User: The target is a DUF4145 domain-containing protein from Pseudomonadota: MWSLKRISDHHGNVDFNVSGEAPLAEWNLLPRGTAKPFPEYIPQALRADYEEACLIANLSPKASATLCRRCLQGMIRDFWKTNTKSNRLWDEIKAIKDRLDEDTWRAIVAVKDLGNIGAHMEGDVNVIVDVEPDEARLLIGLIESLFDDWYIQREQRRKRNADLIAAAEAKRTSEPAAKSSTGEGSQQ

The starting design is a 66-residue minibinder: GDDEDLEDLLLRLIDEGRPFRRRHSAEEARMALYVFAYAVNLSDRDEARAIVRGFLRFLRRLARRR

Where do they meet?

Advisor: Binder helix 2 lies along a hydrophobic surface that includes target W27, L29, I56, L59 and L67. Helix 1 faces the charged target residues D49, E52 and R70, while helix 3 reaches target F16. Every structure and binding effect described here is predicted by computation, not measured. Each mutant is compared with the reference, the best design so far.

User: What does P to E at position 19 do?

Advisor: Binder P19, in helix 1, has no lasting contact with the target. The mutant ranks higher and becomes the reference. E19 makes no lasting contact either, so direct interactions don't explain this; removing proline may steady the helix.

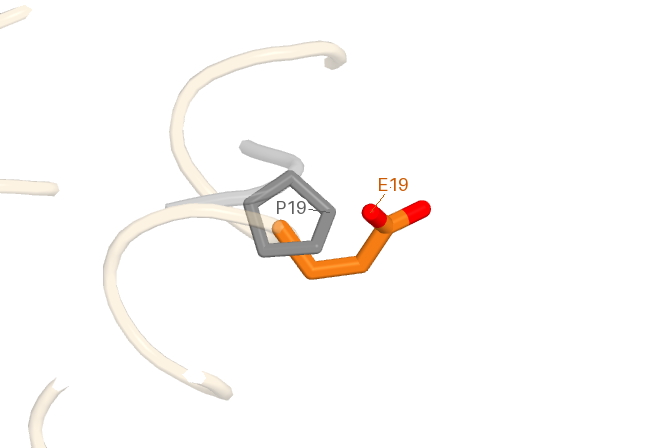
P to E at position 19, old side chain gray and new orange, with no target residue (blue in other close-ups) near enough to draw. Throughout, dashed lines are the polar contacts of just the one model drawn; only those that persist from model to model count as bonds in the text.

User: And R to S at position 18?

Advisor: In helix 1, R18 rests against target A48 and forms salt bridges with target D49 and E52. This mutant is a far poorer predicted binder and is dropped. Serine only grazes target E52 and R70, probably lacking the reach and charge the acidic patch needs.

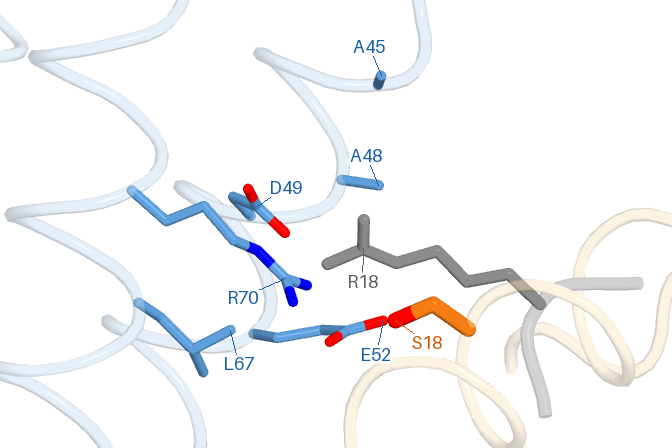
R to S at position 18, with target A48, D49, E52 and R70.

User: What about A to N at position 37?

Advisor: A37, in helix 2, sits against target I56 and L59. The mutant ranks far lower, so alanine stays. Asparagine keeps target L59 and hydrogen-bonds to S60 but loses I56. A larger, polar group likely fits this hydrophobic spot badly.

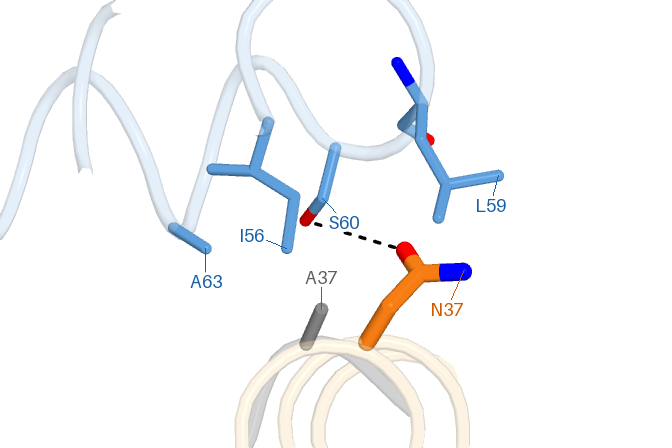
A to N at position 37, with target I56, L59 and S60.

User: How does E to F at position 28 fare?

Advisor: E28, in helix 2, only brushes target W2 in the reference. The substitution gives a much poorer predicted binder and is discarded. Phenylalanine reaches target V18, while binder E27 loses target W2. The ring may shift how this end of the helix sits.

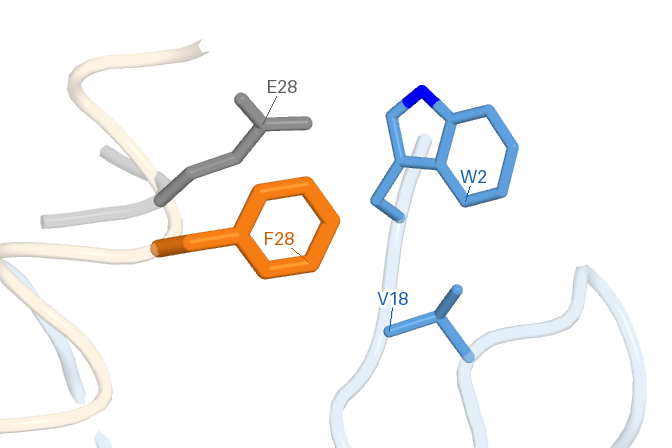
E to F at position 28, with target W2 and V18.

User: And F to W at position 55?

Advisor: From helix 3, F55 touches target L4 and F16. The mutant ranks lower, leaving the reference unchanged. Tryptophan holds target F16 but loses L4, perhaps because its bulkier ring cannot settle against both.

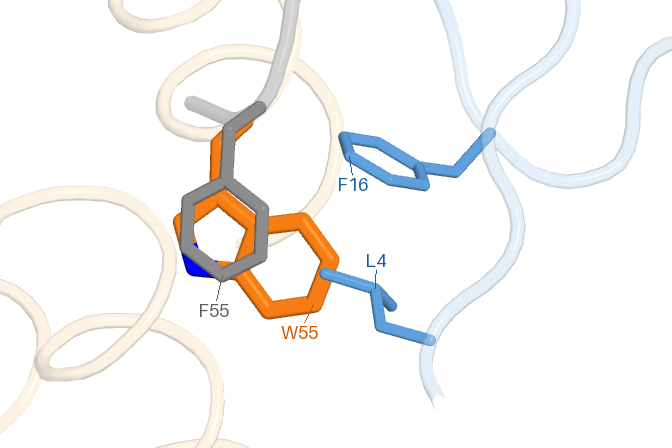
F to W at position 55, with target L4 and F16.

User: What happens with Y to V at position 38?

Advisor: Y38, in helix 2, leans on target W27. Valine makes a poorer predicted binder and is not kept. It still meets target W27, so local contacts leave the cause unclear. Its branching near the backbone may weaken the helix.

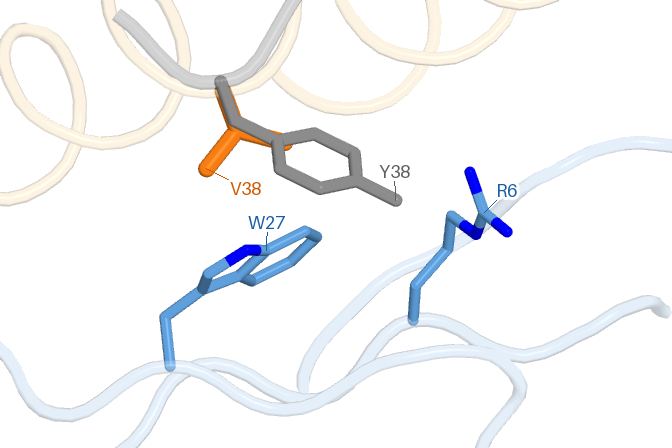
Y to V at position 38, with target R6 and W27.

User: And L to F at position 11?

Advisor: L11, in helix 1, only skims target T66, R70 and N126. This is a better predicted binder and the new reference. Phenylalanine lies against target T66 and R70. The ring probably fills the space more fully, and aromatic faces pair well with arginine.

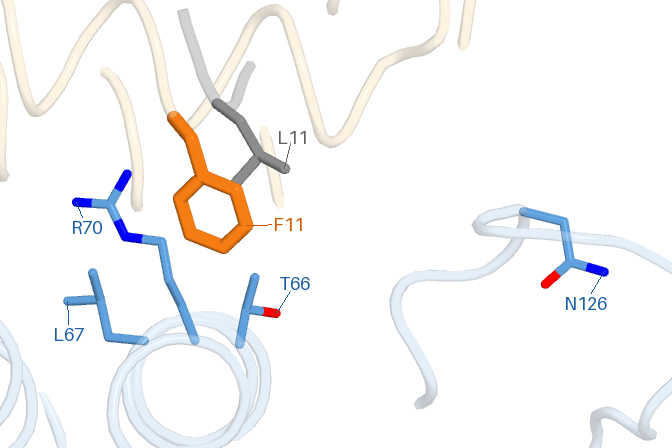
L to F at position 11, with target T66, R70 and N126.

User: What about L to F at position 6 with N to D at position 41?

Advisor: L6, in helix 1, has no consistent target partner, while binder N41, in helix 2, hydrogen-bonds to target S60. The mutant ranks higher, and both substitutions join the reference. F6 now contacts target I128, and D41 keeps the bond to S60. Added hydrophobic contact may help, as may a negative charge near target K62, but their contributions cannot be separated.

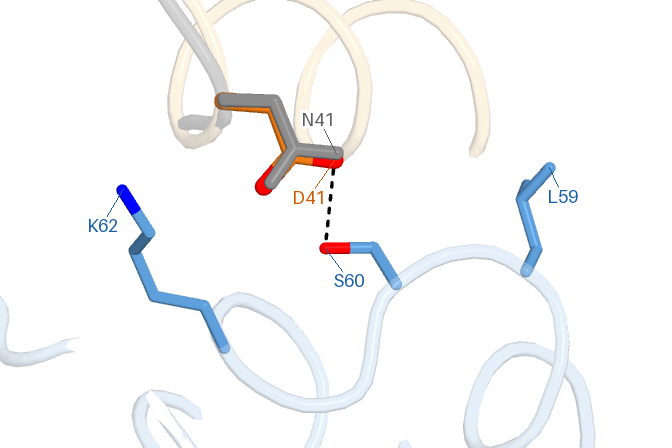
N to D at position 41, with target L59, S60 and K62.

User: And E to I at position 28 with R to Q at position 30?

Advisor: In helix 2, E28 now touches target W2, and binder R30 hydrogen-bonds to the backbone of target L29. The pair ranks lower and is set aside. I28 finds no stable partner, while Q30 meets target L29 and L55 and bonds to the backbone of target L30. Both mutants with a hydrophobic residue at 28 lose ground, suggesting glutamate suits it, though Q30 could be responsible here.

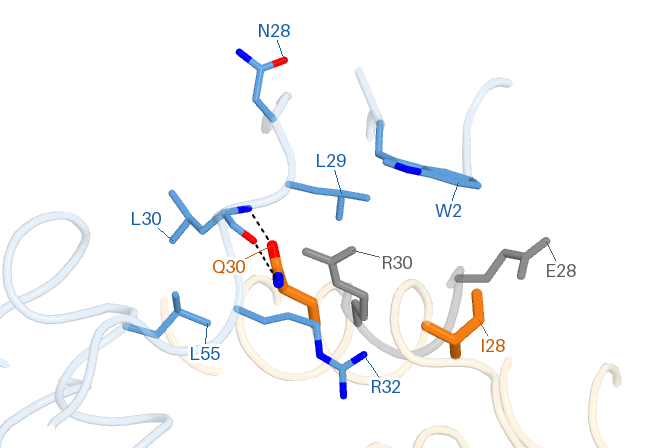
E to I at position 28 and R to Q at position 30, with target W2, L29, L30 and L55.

User: What does E to A at position 7 do?

Advisor: E7, in helix 1, forms a salt bridge with target R69 and touches target V125. The ranking is about the same, so the reference stands. Alanine keeps V125, and its backbone hydrogen-bonds to target N126. The salt bridge may be worth little, or new bonds may offset its loss.

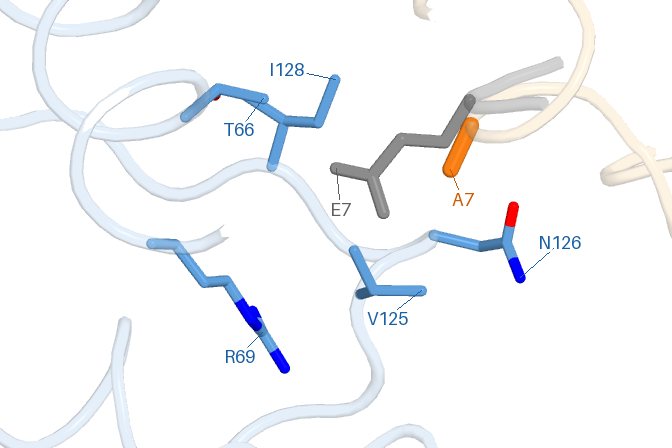
E to A at position 7, with target R69, V125 and N126.

User: How about D to E at position 2 with F to H at position 58?

Advisor: Binder D2, in a loop, has no regular contact with the target; F58, in helix 3, touches target F16. Predicted binding is essentially unchanged, and neither substitution is kept. Neither new residue holds a target contact, suggesting that the one made by F58 is dispensable.

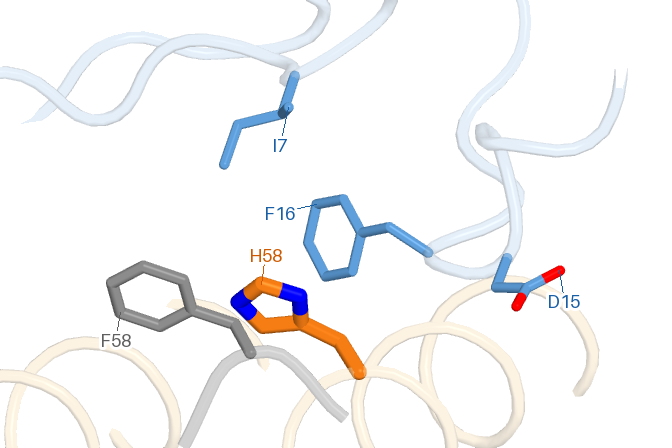
F to H at position 58, with target I7, D15 and F16.

User: And F to L at position 11 with L to H at position 33?

Advisor: F11 contacts target T66 and R70, while L33, in helix 2, nestles against target E52, L55 and I56. The mutant ranks far lower and is dropped. Both new residues keep those partners, and H33 adds a hydrogen bond to target E52. Undoing the earlier gain at 11 probably costs something, and polar histidine may suit its hydrophobic neighbors poorly.

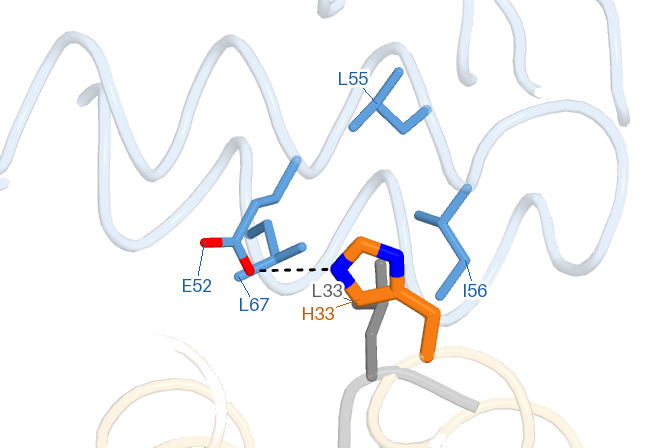
L to H at position 33, with target E52, L55 and I56.

User: What about R to I at position 18 with F to T at position 36?

Advisor: R18 pairs with target D49 and E52; F36, in helix 2, spans target I56, A63, T66 and L67. A far poorer predicted binder results, so both originals stay. Isoleucine touches target A48 and E52 without salt bridges, and threonine retains only target I56. Lost charge pairing and lost hydrophobic coverage could both contribute.

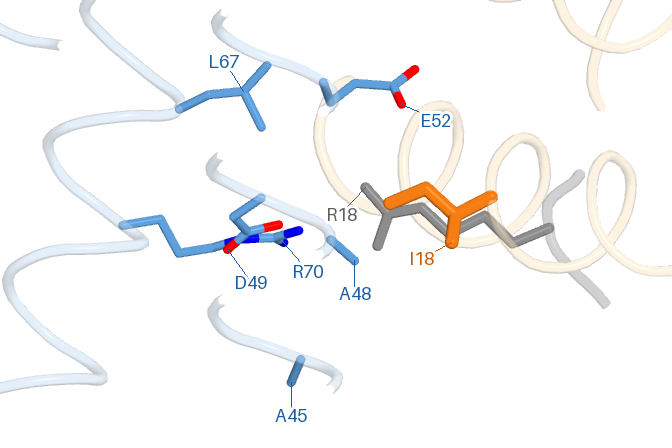
R to I at position 18, with target A48, D49 and E52.

User: And Y to H at position 38?

Advisor: In this reference, Y38 meets target L4, A25 and W27. The mutant ranks about level and is not adopted. Histidine makes no persistent target contact. Since valine keeps W27 yet ranks lower, side-chain shape may matter more here than that contact, although the references differ.

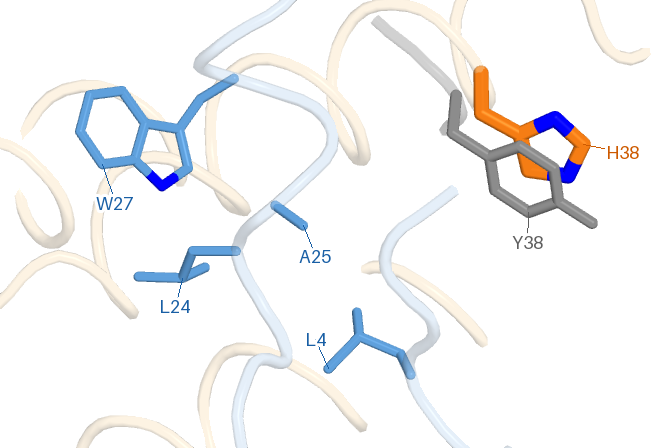
Y to H at position 38, with target L4, A25 and W27.

User: What does F to L at position 36 do?

Advisor: F36 covers target I56, A63, T66 and L67. With leucine the design ranks lower, so phenylalanine stays. L36 reaches only target A63 and L67. Hydrophobicity alone seems insufficient without the ring's breadth.

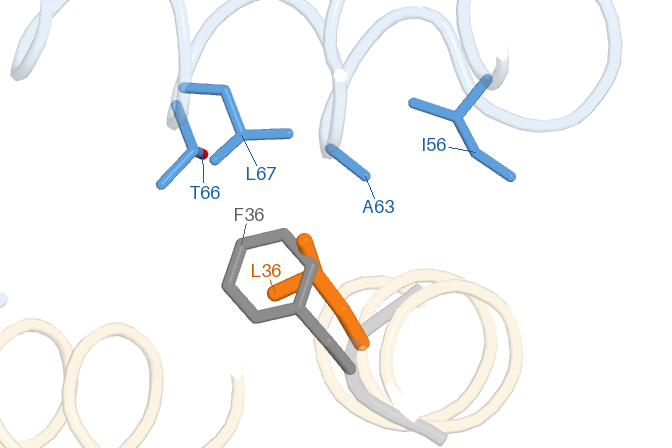
F to L at position 36, with target I56, A63, T66 and L67.

User: Which design is best overall?

Advisor: It is the current reference: GDDEDFEDLLFRLIDEGREFRRRHSAEEARMALYVFAYAVDLSDRDEARAIVRGFLRFLRRLARRR

It carries L to F at positions 6 and 11, P to E at position 19, and N to D at position 41. It is a far better predicted binder than the start, with a confidently modelled interface.

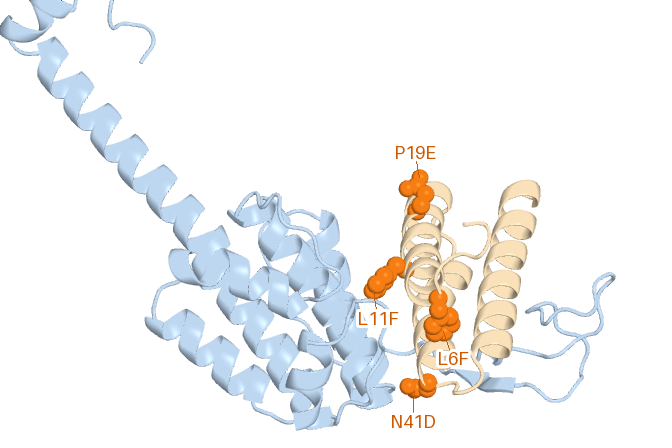
The final complex, target pale blue and binder pale orange, with side chains that differ from the start as orange spheres.

User: What does this target want from a binder?

Advisor: The predictions favor a long, positive side chain at binder position 18 for target D49 and E52, and phenylalanine at 11 against target T66 and R70. In helix 2, they favor a broad aromatic ring at 36 and a small nonpolar residue at 37, both over the hydrophobic surface around target I56. In helix 3, they prefer phenylalanine to tryptophan at 55, beside target F16. Binder F6, L33 and D41 also appear suitable, though that evidence comes only from paired substitutions.

They tolerate alanine at 7 and histidine at 38 or 58. They disfavor proline at 19, uncharged replacements at 18, hydrophobic residues at 28, smaller side chains at 36 and valine at 38. Polar groups at 37, and possibly 33, also look costly, even when they add a hydrogen bond.